# Minibinder designs against acetyltransferase YpeA

Target, acetyltransferase YpeA: MDDLRIRAAGPADLDAVLAFWKVAAEGVSISDDRDGVAGLVARDPGALLLAESAGGGLAGTVIAGFDGWRCHLYRLAVHPELRRRGVGTALLAAAEERFVRLGGRRADAMVLDRNTAAHPAWRAAGYAPERQWSRWVRPLAP

Starting 64-residue binder: EDEVKVKLDEKNILYVYYNGKLVGKRKVDEPATRVIPYDKFLFLIFYNPETQEFRVVIIPLEEQ

Co-folded model of the target and the binder:
Amino acid sequence: MDDLRIRAAGPADLDAVLAFWKVAAEGVSISDDRDGVAGLVARDPGALLLAESAGGGLAGTVIAGFDGWRCHLYRLAVHPELRRRGVGTALLAAAEERFVRLGGRRADAMVLDRNTAAHPAWRAAGYAPERQWSRWVRPLAP
Amino acid sequence: EDEVKVKLDEKNILYVYYNGKLVGKRKVDEPATRVIPYDKFLFLIFYNPETQEFRVVIIPLEEQ
């Protein structure tokens, strides 16, 4: 098994990340366009983490978002051919190390209920569903 | 219940023991930040605070 390098994305990585998400990500986000991701990287340069294999290919991503109070995980995605090799676990460990250094105490993620293949990995990483809450959403535009 | 121990010798070789059995060794430049068992693998995570980069070494826990 090759080593993984996990580093922060810069502006030069955005096209590769967007293309990667078309292959590897579950679901679609309103913020997945280039301008939205560029805004994320500009505001928080350490938030978008990339896992690279030794051959240089993009193996996975996670957004480790810290808003100054709460820690939120987005876009945990692993290349389909590299799933079940622990790439997701490595990305979560890196994100959590970032959160701890920033003063975070608890991380959360939105995990699709129908994505049942992902649930054991999240539980193995120490996450559990909280079913007493629901997500209420309002578009903010124009 | 599952126990992972690591030892670093004078030649910077990290020895990894899982439940008392040697399951891997690897030349390293520094101690691992975290050691995570998952499924049939062991993950050694090395964090560089100057670059904010991680290096992850994956060691199989079973013969392959």

All structures and binding outcomes here are computational predictions, and none has been measured.

## Design 1

With binder Arg34 changed to Lys, predicted affinity for the target rises. The starting design has no reliable placement on the target, whereas this one docks with Lys34, on the binder's fourth strand, grazing target Glu97. The opposite charges suit each other, but Arg is positive too, and so faint a contact does not explain the gain. This design becomes the incumbent.

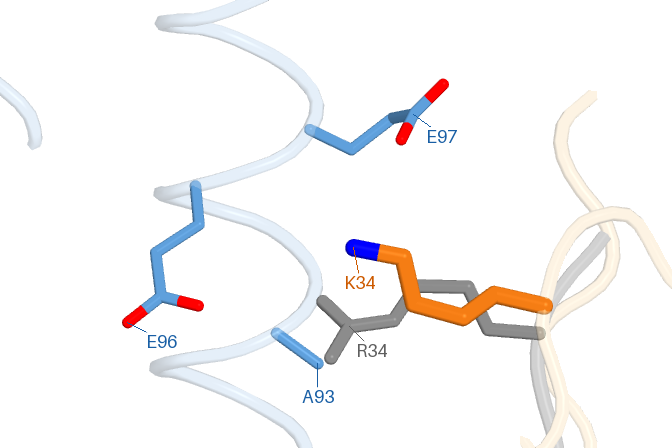
Arg34 to Lys near target Ala93, Glu96 and Glu97, with the old side chain gray, the new one orange and target residues blue. The close-ups each come from a single predicted structure, whose polar contacts are dashed; the description keeps to bonds found in a majority of the models.

## Design 2

As a result of changing Tyr38 to Phe and Ile58 to Glu, predicted affinity is lost. In the incumbent, Tyr38 rests against target Thr89 and Ala124. Ile58, on the sixth strand, forms a backbone hydrogen bond with target Asp2 and packs against Leu4 and Gly86. The variant has no dependable pose. Putting a carboxylate in that nonpolar spot may be costly, though the lost Tyr hydroxyl could also matter. Neither change is kept.

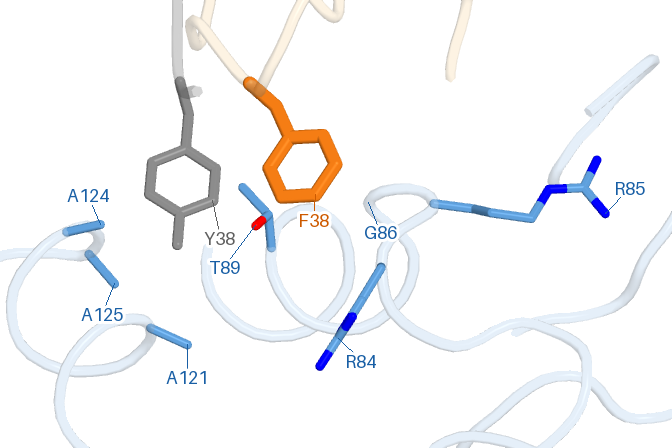
Tyr38 to Phe, with target Thr89, Ala121 and Ala124.

## Design 3

In the variant with Phe43 to Leu, Ile45 to Asn and Arg55 to Glu, the modelled interaction is weakened. On the incumbent's fifth strand, Phe43 covers target Gly86 and Thr89, and Ile45 meets Ala93. Arg55 forms a salt bridge with target Asp3. The changes shrink one nonpolar contact, make another polar and reverse a complementary charge, so any could account for the uncertain docking. The incumbent stays.

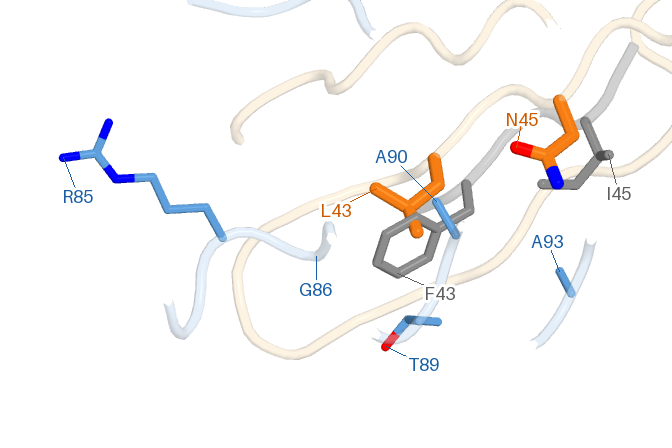
Phe43 to Leu and Ile45 to Asn, with target Gly86, Thr89, Ala90 and Ala93.

## Design 4

Changing Lys34 to Leu and Ile58 to Thr diminishes predicted binding. No clear pose remains. Leu removes the positive charge beside target Glu97, while Thr offers less nonpolar surface to target Leu4 and Gly86. Both are plausible causes, and both changes are dropped.

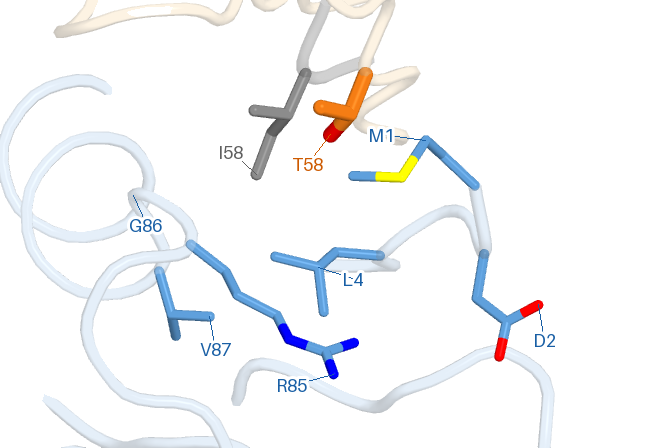
Ile58 to Thr, with target Asp2, Leu4 and Gly86.

## Design 5

With Phe41 to Arg and Phe43 to Tyr introduced, predicted affinity rises. Phe41 lies against the target's Arg84 and Arg85 loop. Its replacement keeps the Arg85 contact and hydrogen bonds to the backbone of Arg84, which a Phe side chain cannot do. Tyr43 retains target Gly86 and Thr89 and also reaches Ala90.

Elsewhere, binder Pro60 gains target Met1, while Val56 loses its packing on Ile6 and Ile58 its packing on Leu4. The new hydrogen bond and wider helix coverage may both help. The pair enters the incumbent.

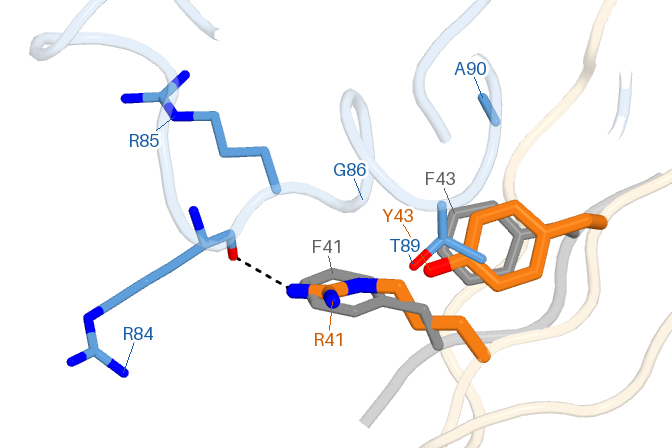
Phe43 to Tyr and Phe41 to Arg, with target Arg84, Arg85, Gly86, Thr89 and Ala90.

## Design 6

As a result of Arg41 to His and Val56 to Arg, much predicted affinity is lost. The binder no longer settles into a trustworthy position. His may be too short to reach the backbone of target Arg84. Val56 pairs its backbone with target Leu4 and packs against Ala90, a space probably too tight for a long, charged Arg. The incumbent is unchanged.

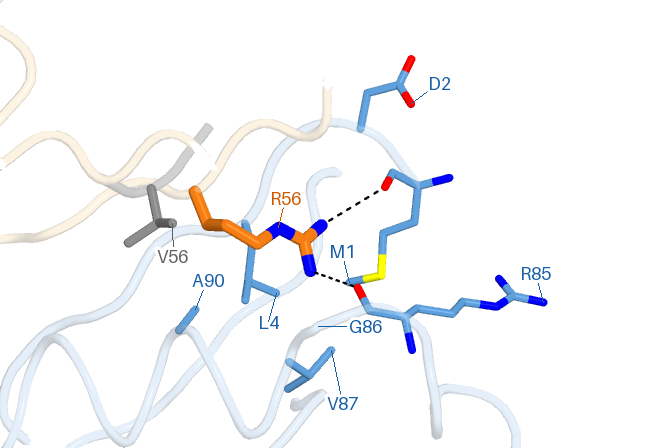
Val56 to Arg, with target Leu4, Val87 and Ala90.

## Design 7

In the variant with Arg26 to Glu, Phe54 to Trp and Ile58 to Pro, the computed interaction is greatly weakened. Docking is unresolved, and each change has a possible cost. Arg26 touches target Met1 and forms a salt bridge with Asp3, which Glu would repel. Phe54 bonds to the backbone of target Ile6 and fits among Ile6, Ala94 and Glu97, where Trp may be too bulky. Pro58 lacks a backbone NH and could disrupt pairing with target Asp2. All are discarded.

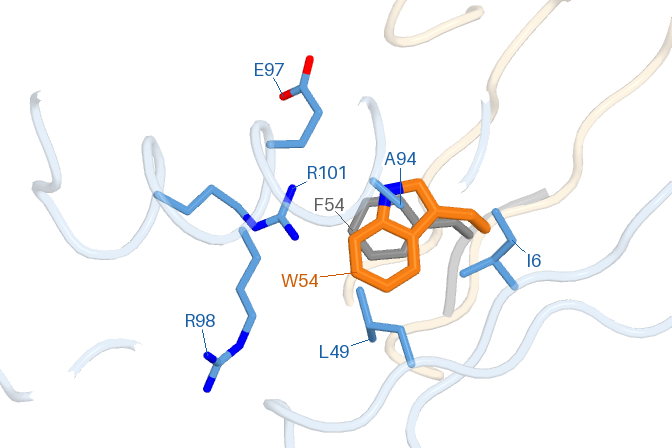
Phe54 to Trp, with target Ile6, Ala94, Glu97 and Arg101.

## Design 8

Changing Tyr43 to Phe, Val56 to Pro and Val57 to Asn sharply diminishes predicted binding. The model finds no convincing placement. Phe43 supports docking in design 1, so suspicion falls more on the sixth strand. Pro56 cannot donate a backbone hydrogen bond to target Leu4, and Asn57 puts a polar group where Val meets target Met1. The incumbent stands.

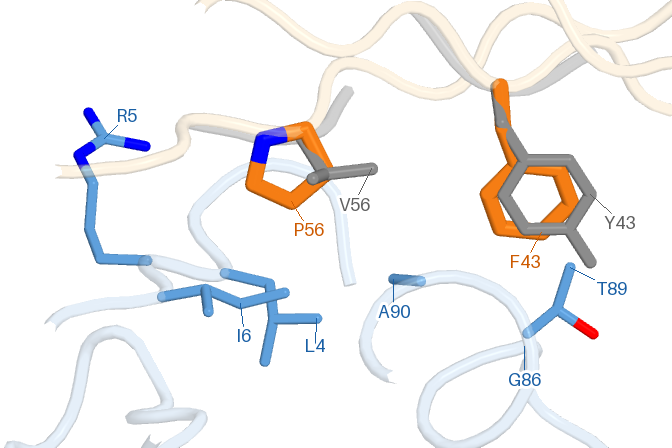
Val56 to Pro and Tyr43 to Phe, with target Leu4, Gly86, Thr89 and Ala90.

## Design 9

With Val57 changed to Ile, predicted affinity rises. Ile keeps the strand-favoring branched shape and adds one carbon. It only brushes target Asp2 and Asp3, and the Met1 contacts of binder positions 26, 57, 59 and 60 disappear. Binder Arg26 gains a salt bridge with target Asp2, so the benefit may come indirectly from a rearranged target N-terminus. Ile57 is carried forward.

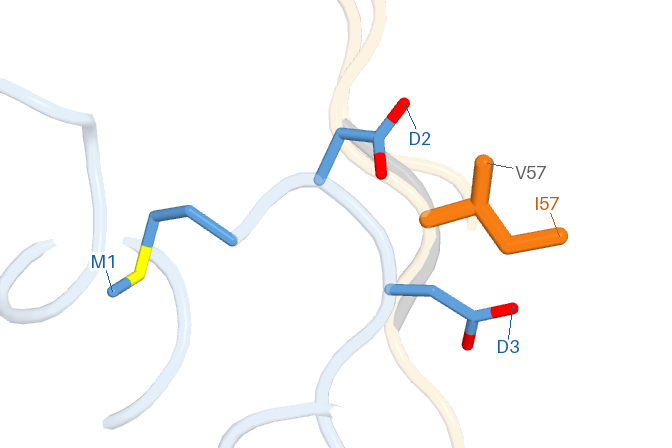
Val57 to Ile, with target Met1, Asp2 and Asp3.

## Design 10

As a result of Arg41 to Asp, Tyr43 to Asn and Glu53 to Asp, a large amount of predicted affinity is lost. The pose becomes unreliable. Asp41 cannot donate Arg's hydrogen bond to the backbone of target Arg84, and Asn43 removes the ring covering Gly86, Thr89 and Ala90. Glu53 forms a salt bridge with target Arg5 and touches Arg7, which the shorter Asp may struggle to reach. The effects cannot be separated, and none of the changes is kept.

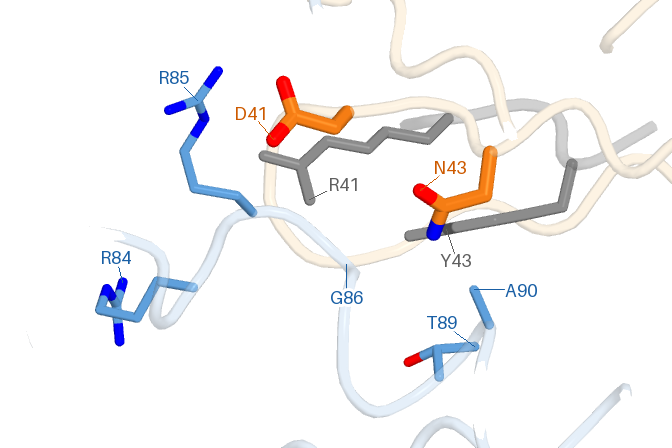
Tyr43 to Asn and Arg41 to Asp, with target Arg84, Arg85, Gly86, Thr89 and Ala90.

## Design 11

In the variant with Pro37 to Leu, Lys40 to Arg and Ile45 to Met, the modelled interaction is strengthened. Positions 37 and 40 make no consistent target contact before or after. Ile45 by now only skims target Ala93, whereas the longer, flexible Met packs against Ala93 and Ala94.

Binder Val56 regains target Ile6, and Ile57 and Ile59 meet Met1, while Phe54's packing on Ile6 and the bridge from Arg26 to Asp2 lapse. Met45 is a plausible contributor, though it is not tested alone. All three changes join the incumbent.

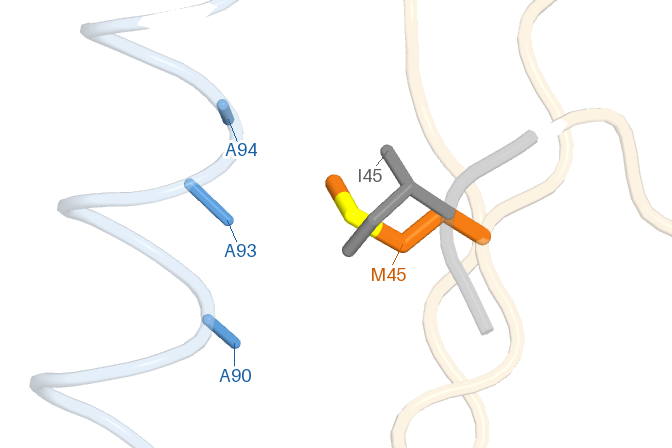
Ile45 to Met, with target Ala90, Ala93 and Ala94.

## Design 12

Changing Asn48 to Ser preserves predicted binding. Neither small polar residue engages the target consistently from this fifth-strand position, which fits the neutral result. The incumbent keeps Asn48.

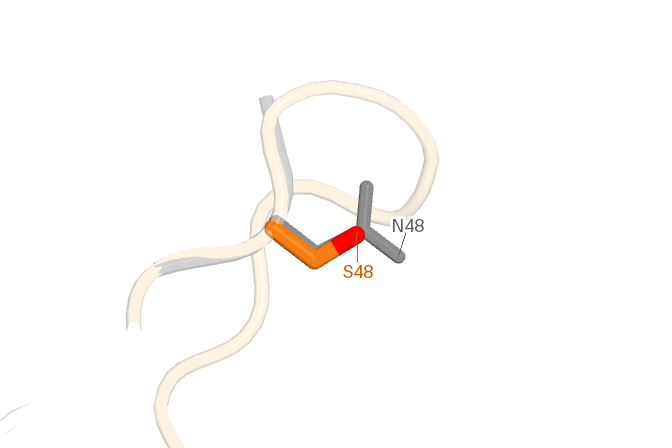
Asn48 to Ser, with no target residue close enough to draw.

## Design 13

With Lys5 to Glu, Leu14 to His and Ala32 to Leu introduced, predicted affinity rises. These positions, in the first two strands and a loop, have no lasting target contact in either form. Binder Ile57 gains packing on target Asp3 and Val56 loses Ile6, but these shifts do not clearly explain the improvement. This design becomes the incumbent.

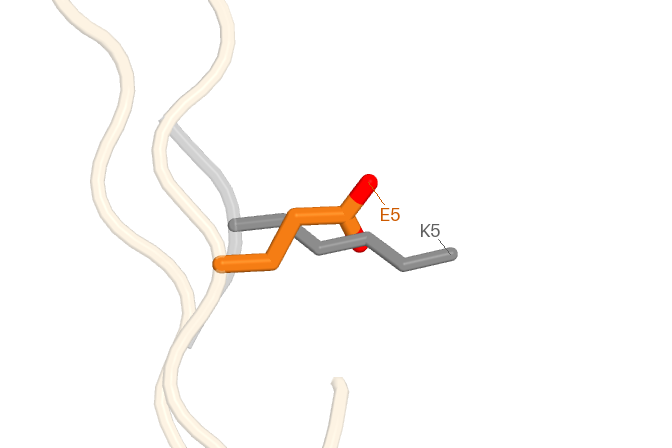
Lys5 to Glu, with no target residue close enough to draw.

## Design 14

As a result of Glu10 to Pro, predicted affinity is neither gained nor lost. This loop position stays out of steady contact with the target. A salt bridge appears between binder Lys34 and target Glu97, without a net benefit. Glu10 is retained.

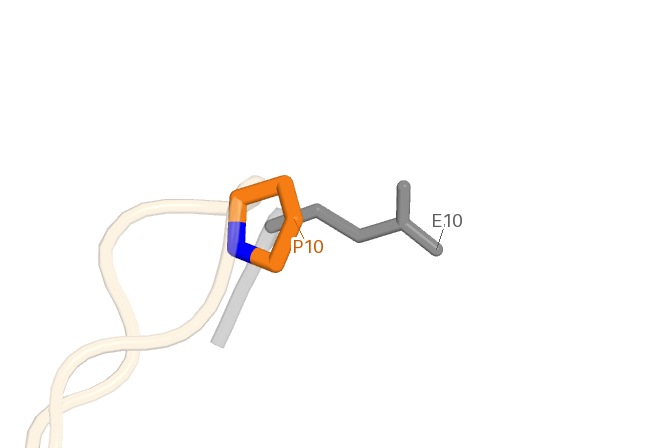
Glu10 to Pro, with no target residue close enough to draw.

## Design 15

In the Ile58 to Leu variant, the computed interaction is preserved. Leu keeps the backbone bond to target Asp2 and the packing on Leu4 and Gly86. It adds packing on Asp2, while binder Arg41 loses its hydrogen bond to target Arg84. The site appears to accept either aliphatic shape. The incumbent keeps Ile58.

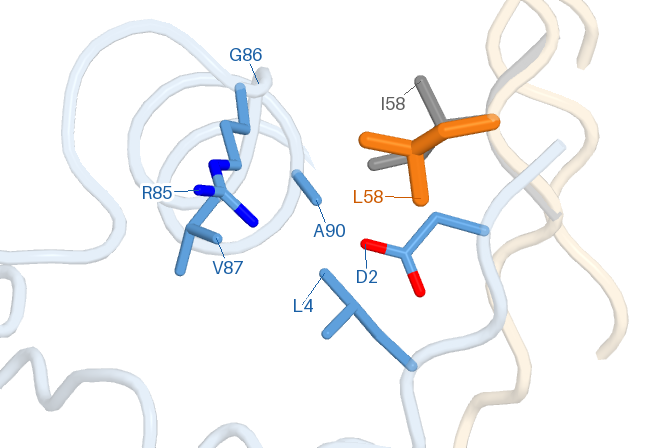
Ile58 to Leu, with target Asp2, Leu4 and Gly86.

## Design 16

Changing Val16 to Ala and Thr33 to Ile enhances predicted binding. Position 16 has no steady target contact either way. Thr33 has none, but Ile33 packs against target Glu97, probably along the nonpolar stem of its side chain. Binder Lys34 forms a salt bridge to that same Glu, and Phe54 regains packing on target Ile6, while Met45 loses Ala94.

Design 14 shows the bridge without a gain, so the added packing may matter more, although Ala16 could also contribute. Both changes are kept.

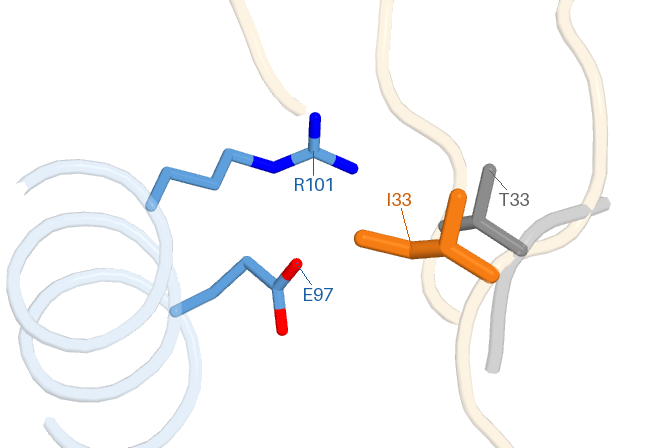
Thr33 to Ile, with target Glu97 and Arg101.

## Final design

Design 16 is the best overall, with a confidently modelled interface and far better predicted binding than the start.

Final sequence: EDEVEVKLDEKNIHYAYYNGKLVGKRKVDEPLIKVILYDRRLYLMFYNPETQEFRVIIIPLEEQ

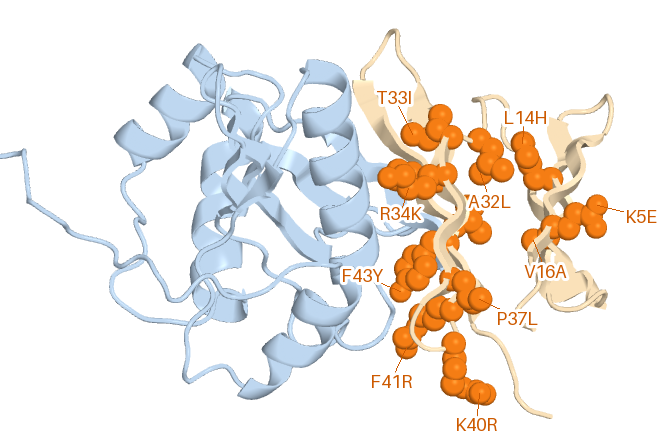
The final complex, with the target pale blue, the binder pale orange and side chains that differ from the start as orange spheres.

## What the target wants

The predictions favor a binder that extends the target's N-terminal strand. Binder Phe54, Val56 and Ile58 form backbone bonds with target Ile6, Leu4 and Asp2, while their nonpolar side chains reach toward Ala94, Ala90 and Gly86. Leu serves about as well as Ile at 58. Binder Ile57, Ile59 and Pro60 gather around target Met1.

Complementary charges flank this pairing: binder Arg26 and Arg55 meet target Asp3, and Glu53 meets Arg5. At the target's Arg84 loop, the favored design uses Arg41 as a long hydrogen-bond donor.

Along the target's helices, the models favor broad nonpolar or aromatic surfaces: binder Tyr43 over Gly86 and Thr89, Met45 over Ala93, Tyr38 on Ala124 and Tyr47 on Arg101. Target Glu97 takes both packing from binder Ile33 and a positive charge from Lys34.

The predictions argue against proline at 56 or 58, polar or charged replacements at the nonpolar contacts, extra bulk at 54, reversed charges near target Asp3 and shorter side chains at 41, 43 or 53. These cautions come from combined changes, so each individual penalty remains an inference.